Substitutions in a nanobody directed at a DUF4286 family protein

A tryptophan, set in a helix rich in glutamates, marks the site this nanobody (VHH) addresses on a DUF4286 family protein from Yinghuangia sp. ASG 101. All structures and binding changes described here are computed, not measured.

Target sequence: MAKGIFLVENSPCSPEREAEFNQWYDEVHLPEMCAVEGVVSARRFAGAAGEMTYVTVYELEADDLDGVRAAISAAAVNGDIHMSDSIRKDPPSRFRILRTIGEYAPDQA

Starting nanobody, numbered sequentially along the chain: QVQLAESGGGLVQAGGSLRLSCAASGRLDNFPYLGWFRQAPGKERDFVAGIGWRGERIYYADSVKGRFTITRDNYKNTLYLQMDSLKPEDTAVYYCKGLLDQPGKRKTKIVWGQGTLVTVSS

Computed backbone of the complex, before any changes:
């Protein structure tokens, strides 16, 4: 069982559609992504005020992390994952698969 | 196991209208998100429209905005797609899709219907 993340960076296609982009991401896209086997959870991050670039981090757990990436791609093609027209396509979303190679959590009270 | 079943497809002339229905075998309010997709021969499935749990969040593909209307009726456990001003390029198999939240399992389930054929002739 390997652990890692699928890191995605993207933006709304225009300032006028930013609210639509964020609503769709939170209400539709994150749950659809988490339906893929090996995608455990997701967190979204915004940049500084006025910045329209967003980062989403999906926690992955699978025997084959590259297999999870392939499953995500297949789900986008077959419609299991809806890709909103509100996503900026030029430049396209940037993404990475990263393997967890260490972690630390302080003891909690 | 919840199932979705589409109906209402058929042959219609360009400029005409059709209303598609998607009946759920369980409670429709168990779907925080429902949507319509379509697939023309030899093409990938394309998003058409989506609607949130209370009907307040509605999404349309740019190609259908102003012509199609998605609604949900939780009393009748049915999702609808009203299609007006139909064009030949709207010809496709239309699929209902549901996003089913499974709270105790930390997993979302996607449910698809079998599809209903819509043919728009010139």
């Amino acid at each position: 069982m390997a652990k890692g993340i699928f890191l995605v960076e993207n933006s709304p296609c225009s300032p006028e559609r930013e609210a639509e982009f964020n609503q769709w991401y939170d209400e539709v896209h994150l749950p659809e992504m988490c339906a893929v086997e090996g995608v455990v959870s997701a967190r979204r991050f915004a940049g500084a005020a006025g910045e329209m670039t967003y980062v989403t981090v999906y926690e992955l757990e699978a025997d084959d992390l590259d297999g999870v990436r392939a499953a995500i791609s297949a789900a986008a093609v077959n419609g299991d994952i809806h890709m909103s027209d509100s996503i900026r396509k030029d430049p396209p979303s940037r993404f990475r698969i990263l393997r967890t190679i260490g972690e630390y959590a302080p003891d909690q009270a | 196991q919840v199932q979705l079943a589409e109906s209402g497809g058929g042959l219609v002339q360009a400029g005409g209208s059709l209303r598609l229905s998607c009946a759920a075998s369980g409670r429709l309010d168990n779907f925080p998100y429902l949507g319509w997709f379509r697939q023309a021969p030899g093409k990938e499935r394309d998003f058409v429209a989506g609607i949130g749990w209370r009907g307040e969040r509605i999404y349309y593909a740019d190609s259908v905005k102003g012509r199609f209307t998605i609604t949900r009726d939780n009393y009748k456990n049915t999702l609808y797609l009203q299609m007006d001003s139909l064009k030949p390029e709207d010809t496709a198999v239309y699929y209902c899709k549901g996003l089913l939240d499974q709270p105790g399992k930390r997993k979302t389930k996607i449910v698809w219907g079998q599809g209903t054929l819509v043919t728009v002739s010139s």

Substitutions are always in the binder. Each mutant is made from, and compared with, the current lead, initially the starting nanobody.

Mutant 1. Lys107Val + Thr108Asn probably leaves the binder holding the target far less tightly. In the lead, these CDR3 residues both rest on target Ala35. Lys107 hydrogen-bonds to the target backbone at Cys34, Val36 and Val39, and Thr108 does so at Pro31. Valine has no side-chain donor, but the mutant cannot be placed reliably, and neither substitution can be singled out.

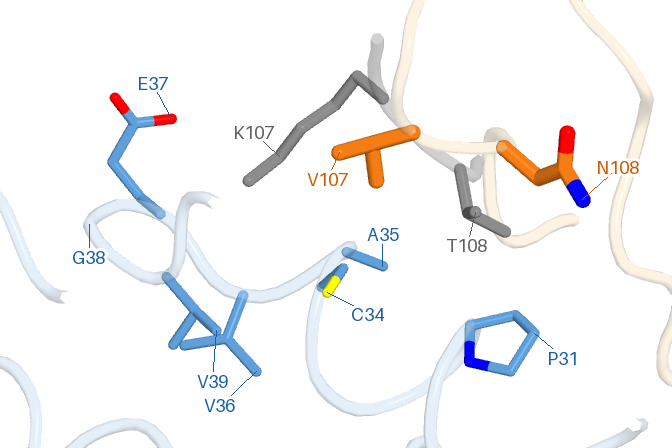
Lys107Val + Thr108Asn overlaid on the lead's pose near target Pro31, Cys34 and Ala35, with old side chains gray, new ones orange and target residues blue. Here and below, any dashes link polar atoms that lie close in one sampled model; a bond that most other predictions lack is treated as absent in the text.

Mutant 2. Applied to this binder, Leu99Lys + Lys107Asp is predicted to be highly detrimental to binding. CDR3 Leu99 lies against target Pro31 and Glu32. The pair puts a charge at that nonpolar position and an acid where the target offers backbone carbonyls. Either could be responsible, and no dependable pose emerges.

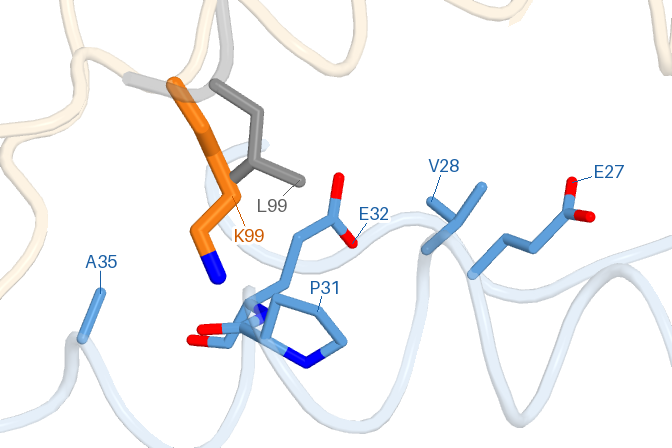
Leu99Lys overlaid on the lead's pose near target Pro31 and Glu32.

Mutant 3. With Tyr33His + Lys97Met, predicted binding drops sharply. In the lead, CDR1 Tyr33 touches target Val28, while CDR3 Lys97 forms a salt bridge with target Glu32 and hydrogen-bonds to the backbone of Gly79 and Asp80. The mutant's placement is uncertain. Methionine cannot supply those polar bonds, though the histidine may also cost something.

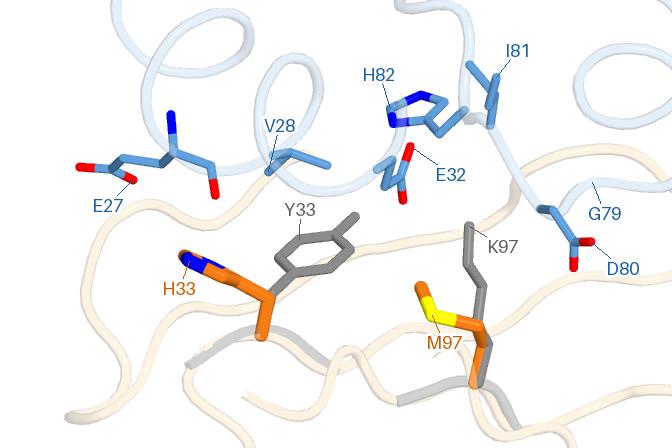
Tyr33His + Lys97Met overlaid on the lead's pose near target Val28, Glu32 and Asp80.

Mutant 4. For Tyr59Ser, computed affinity is essentially flat, and the lead is retained. CDR2 Tyr59 lies on target Trp24 and Val28 and hydrogen-bonds to Glu27, whereas serine makes no lasting contact. Binder Asp62 also loses its salt bridge to target Arg17, while binder Ile110 reaches target Glu32. The ring appears dispensable here.

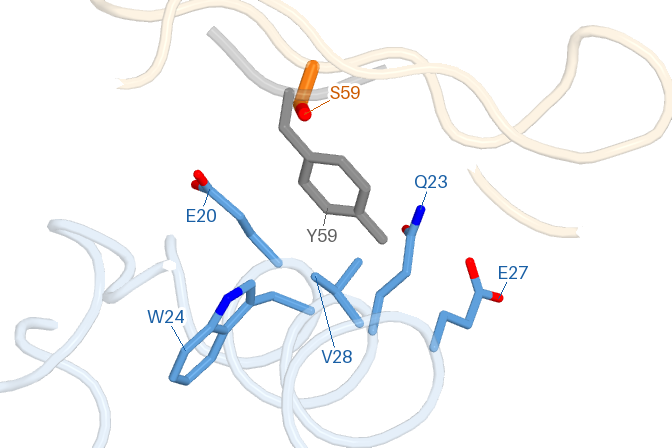
Tyr59Ser beside target Trp24, Glu27 and Val28.

Mutant 5. The Arg57Gly + Thr108Leu mutant seems, in the model, to bind less strongly than the current lead. Glycine removes a CDR2 side chain that leans on target Gln23 and forms a salt bridge with Glu27. Leucine removes the hydroxyl near the backbone of target Pro31. The resulting pose is too uncertain to apportion the loss.

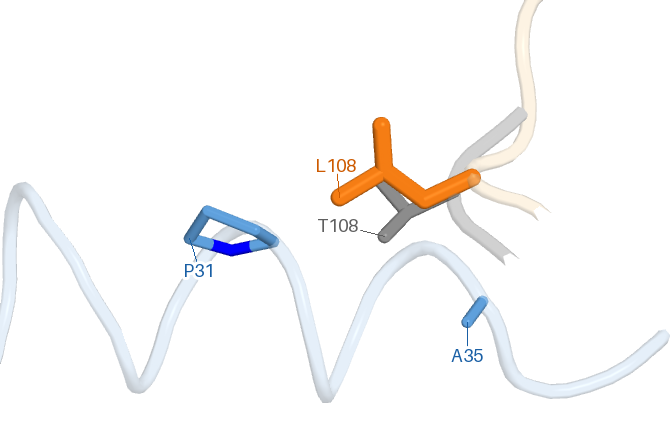
Thr108Leu beside target Pro31 and Ala35.

Mutant 6. Lys107Met probably loosens binding greatly, and the model finds no trustworthy arrangement. Methionine keeps much of lysine's length but lacks the charged amine suited to the target carbonyls of Cys34, Val36 and Val39. That amine therefore seems important, and its absence could also account for mutants 1 and 2.

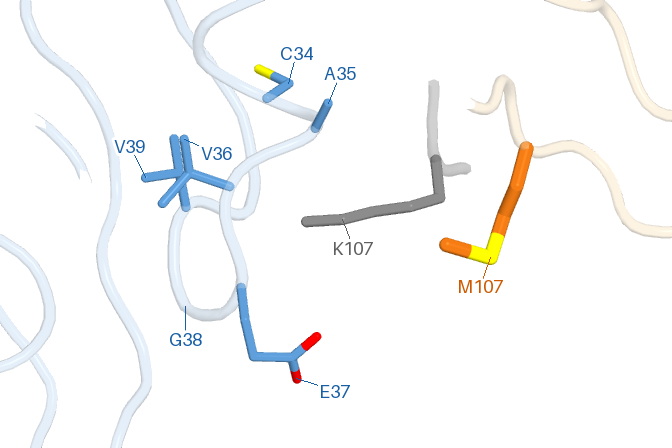
Lys107Met overlaid on the lead's pose near target Cys34, Val36 and Val39.

Mutant 7. Ile110Asp is predicted to be strongly detrimental to binding. CDR3 Ile110 sits against target Ala35 and Asp80. Aspartate would replace that nonpolar surface with a negative charge beside another carboxylate. Repulsion and the cost of burying a charge are plausible causes, although the mutant's pose is unresolved.

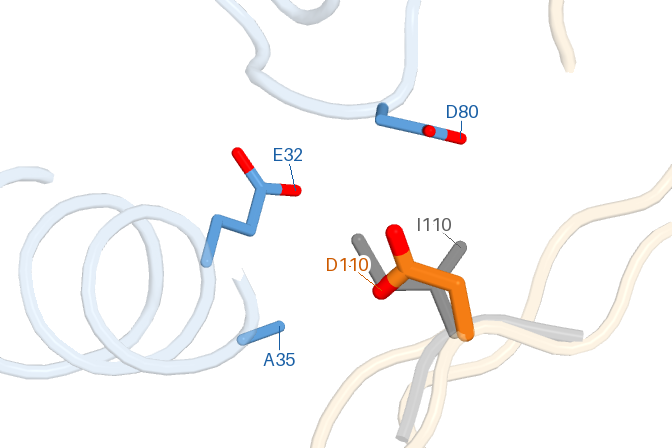
Ile110Asp overlaid on the lead's pose near target Glu32, Ala35 and Asp80.

Mutant 8. With Tyr33Asn, predicted binding goes down. A small polar amide is a poor substitute for the ring that covers target Val28. The mutant docks ambiguously, so lost packing remains an inference.

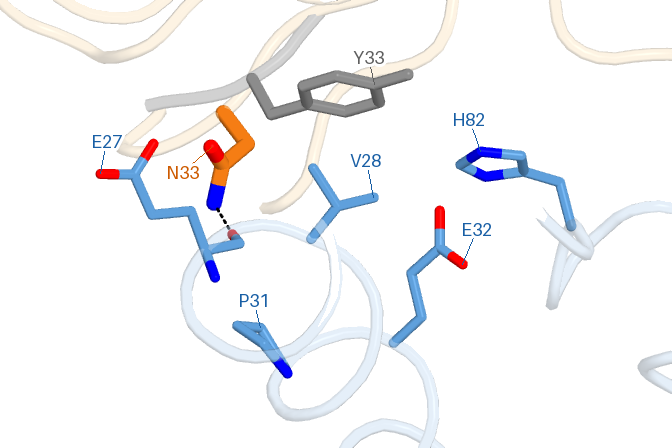
Tyr33Asn near target Val28 and His82.

Mutant 9. For Gly52Thr + Leu99Val, computed affinity is up by a wide margin, and this mutant becomes the current lead. CDR2 Thr52 meets target Glu27, where glycine had no stable contact, and Val99 keeps leucine's contacts with target Pro31 and Glu32. Binder Thr108 gains a hydrogen bond to the backbone of target Ala35, and binder Ile110 reaches target Glu32, while binder contacts with target Arg17 lapse. The smaller valine may let CDR3 settle closer, but the two effects are not separated.

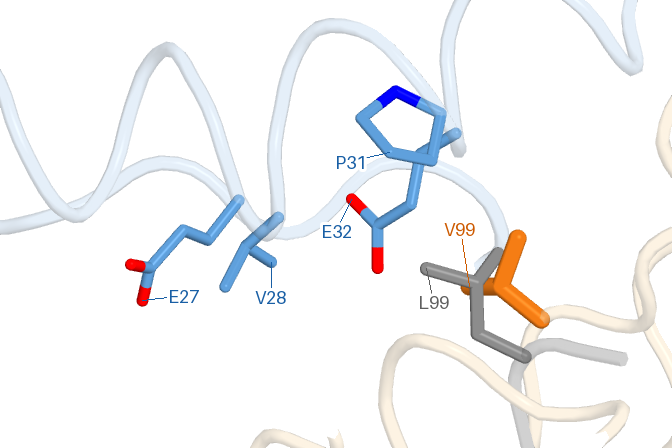
Leu99Val beside target Pro31 and Glu32.

Mutant 10. The Pro32Phe + Arg57Ser mutant appears to bind less strongly than the current lead in the model. In CDR1, phenylalanine touches target Pro31 as proline does. Ser57 hydrogen-bonds to target Gln23 and Glu27 but gives up arginine's packing and its salt bridge to Glu27. That loss, or a change in CDR1 shape without proline, could explain the decline.

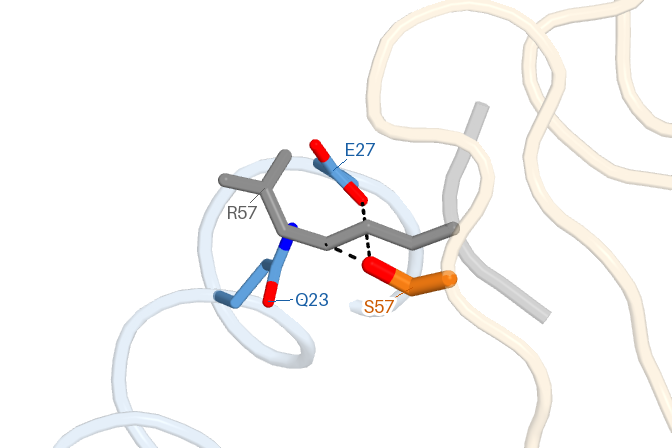
Arg57Ser beside target Gln23 and Glu27.

Mutant 11. Thr108Asn probably tightens binding, and it is carried forward. Asparagine keeps the hydrogen bond to the backbone of target Pro31 and loses the one to Ala35. It now lies against target Cys34 and bonds to it backbone to backbone, as binder Lys107 releases that residue. The gain suggests that Lys107Val caused the loss in mutant 1, although the background differs.

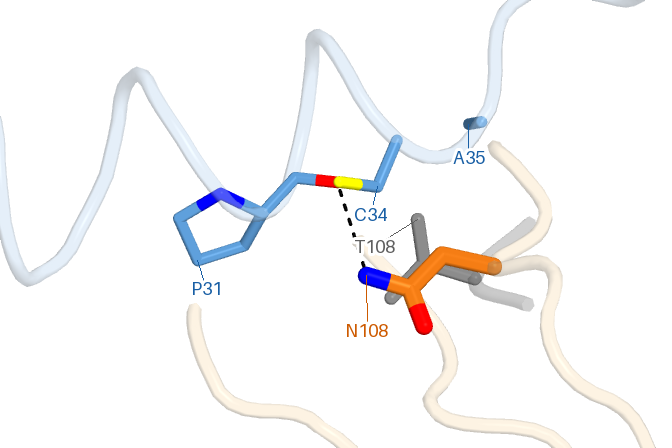
Thr108Asn beside target Pro31, Cys34 and Ala35.

Mutant 12. Applied to this binder, Lys105Arg is predicted to be neutral, and it is not retained. Neither side chain at this CDR3 position engages the target consistently, and the charge is unchanged.

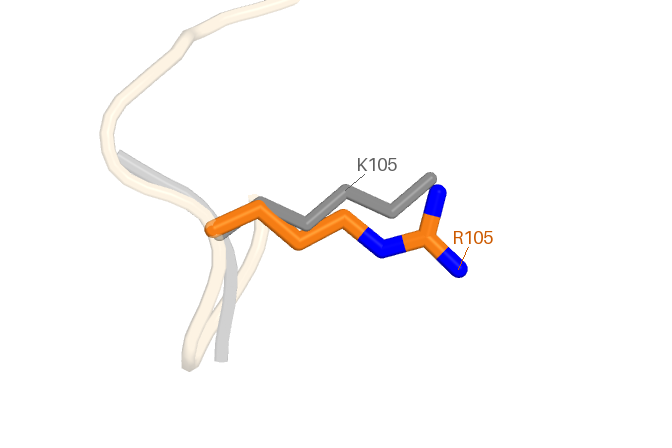
Lys105Arg, with no target residue close enough to be drawn.

Mutant 13. With Tyr59Val + Ile110Arg, predicted binding falls steeply. In the lead, Tyr59 contacts target Trp24, and Ile110 fits among target Glu32, Ala35 and Asp80. No credible pose is obtained. Because position 59 tolerated serine earlier, arginine is the likelier cause: despite the nearby acids, it may be too long and polar for this space.

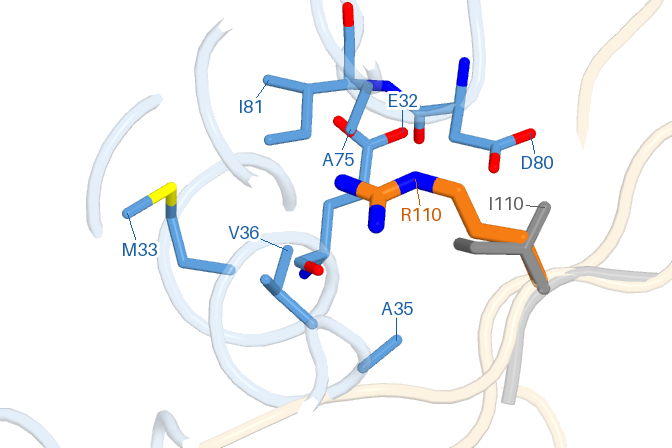
Ile110Arg overlaid on the lead's pose near target Glu32, Ala35 and Asp80.

Mutant 14. For Tyr33Met + Asn108Ala, computed affinity is far down. Met33 touches target Val28 and Glu32 but lacks tyrosine's hydrogen bond to His82. Ala108 keeps only the contact with target Ala35, losing the bonds to Pro31 and Cys34. Binder Pro32 also leaves target Pro31. Binder Lys107 regains bonds to the target backbone at Cys34 and Val39, apparently too little to compensate.

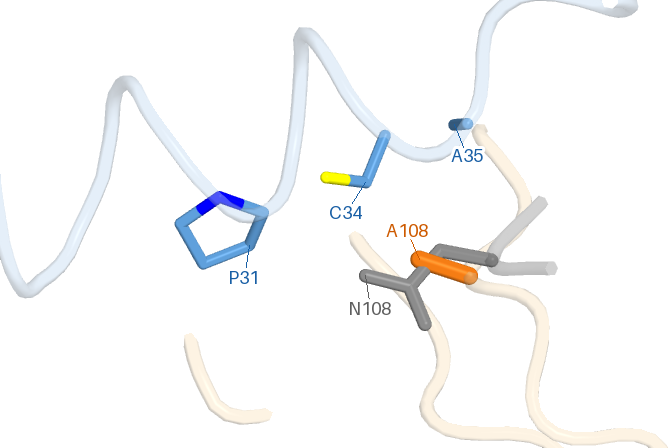
Asn108Ala beside target Pro31, Cys34 and Ala35.

Mutant 15. The Gly55Ser + Tyr59Phe mutant seems, in the model, to bind more strongly than the current lead, and replaces it. CDR2 Gly55 only grazes target Glu27, whereas Ser55 hydrogen-bonds to it through both side chain and backbone. Phe59 gives up a hydrogen bond to the backbone of target Trp24, stays against that residue and reaches Glu20. The new bonds to Glu27 are a plausible but unisolated source of the gain.

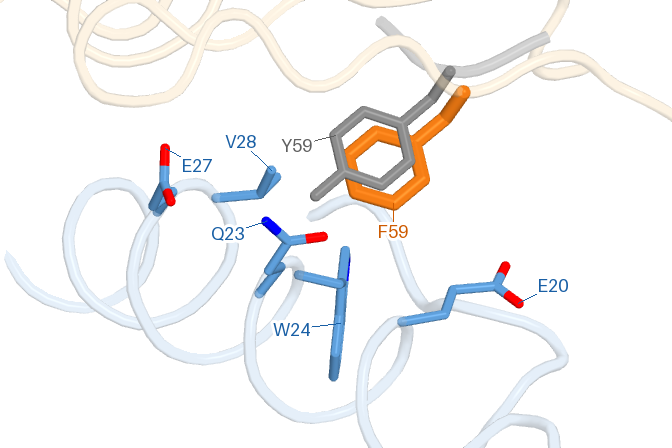
Tyr59Phe beside target Glu20 and Trp24.

Mutant 16. Ser55Thr probably leaves the binder holding the target less tightly. Threonine keeps the side-chain hydrogen bond to target Glu27 but loses the backbone one. Binder Arg57 trades its hydrogen bond to target Gln23 for a salt bridge with Glu27. The added methyl group may disturb the fit of the loop.

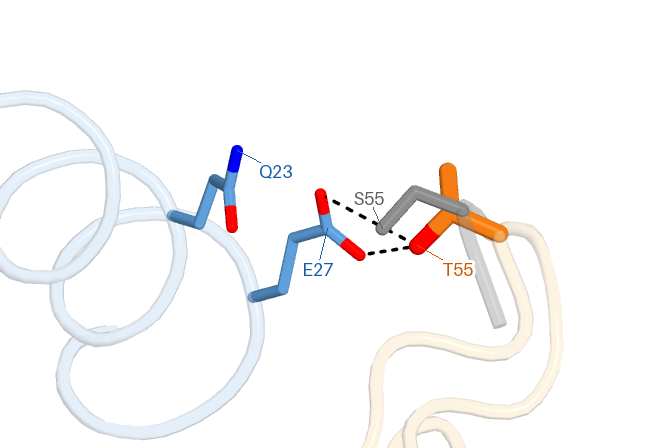
Ser55Thr near target Gln23 and Glu27.

Mutant 17. Arg54Lys + Phe59Tyr is predicted to be neutral for binding, so the lead stands. CDR2 Lys54 only brushes target Glu27, on which arginine rests. Tyr59 recovers the hydrogen bond to the backbone of target Trp24 and loses contact with Glu20. Unless the effects cancel, the two rings are interchangeable, which points to Ser55 as the source of the gain in mutant 15.

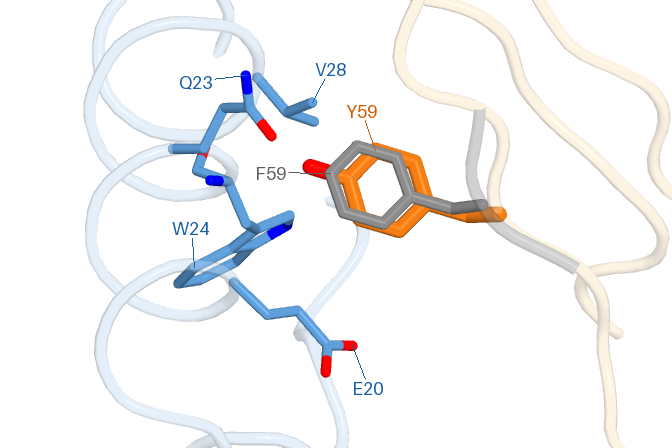
Phe59Tyr beside target Glu20 and Trp24.

Mutant 18. With Thr52Gly, predicted binding goes down. Threonine's hydrogen bond and packing against target Glu27 shrink to a glancing contact, and binder Ser55 loses its backbone bond to the same residue. A new salt bridge from binder Arg57 to target Glu27 again accompanies a decline. This reversion supports a contribution from Thr52 itself, perhaps partly by positioning CDR2.

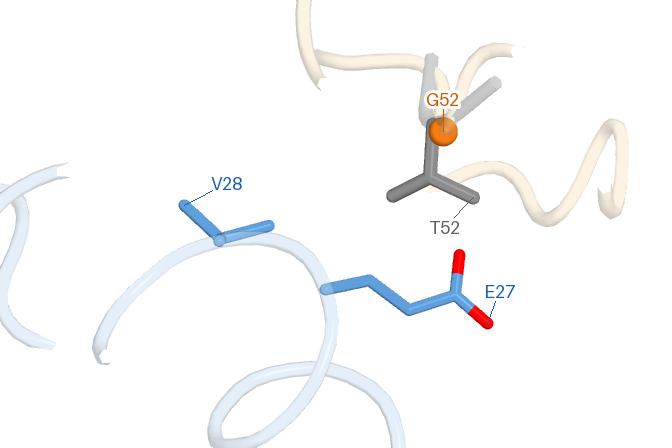
Thr52Gly near target Glu27 and Val28.

The best design overall is mutant 15, carrying Gly52Thr + Gly55Ser + Tyr59Phe + Leu99Val + Thr108Asn. Its interface is modelled with confidence, and it is predicted to bind far better than the starting nanobody.

Final sequence: QVQLAESGGGLVQAGGSLRLSCAASGRLDNFPYLGWFRQAPGKERDFVAGITWRSERIFYADSVKGRFTITRDNYKNTLYLQMDSLKPEDTAVYYCKGVLDQPGKRKNKIVWGQGTLVTVSS

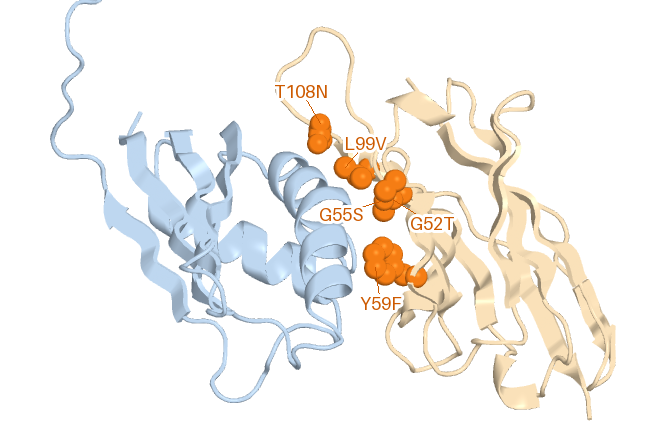
The final complex, with the target pale blue, the binder pale orange and side chains that differ from the start as orange spheres.

The predictions favor a binder that meets target Glu27 with small hydroxyl side chains, Thr52 and Ser55, and follows the target backbone at Pro31 and Cys34 with Asn108. They favor keeping Lys107, which in the final model forms a salt bridge with target Glu37, along with Tyr33 on target Val28 and nonpolar Ile110 against target Ala35. Lys97 near target Glu32, Arg57 near target Gln23 and Val99 on target Pro31 also look worth keeping, though none is tested alone. Positions 59 and 105 appear tolerant. The changes to avoid are removing the charge at 107, introducing one at 110, replacing the ring at 33, branching the side chain at 55 and removing it at 52. Although the site is acidic, the predictions suggest that well-placed hydrogen bonds and close fit matter more than additional salt bridges.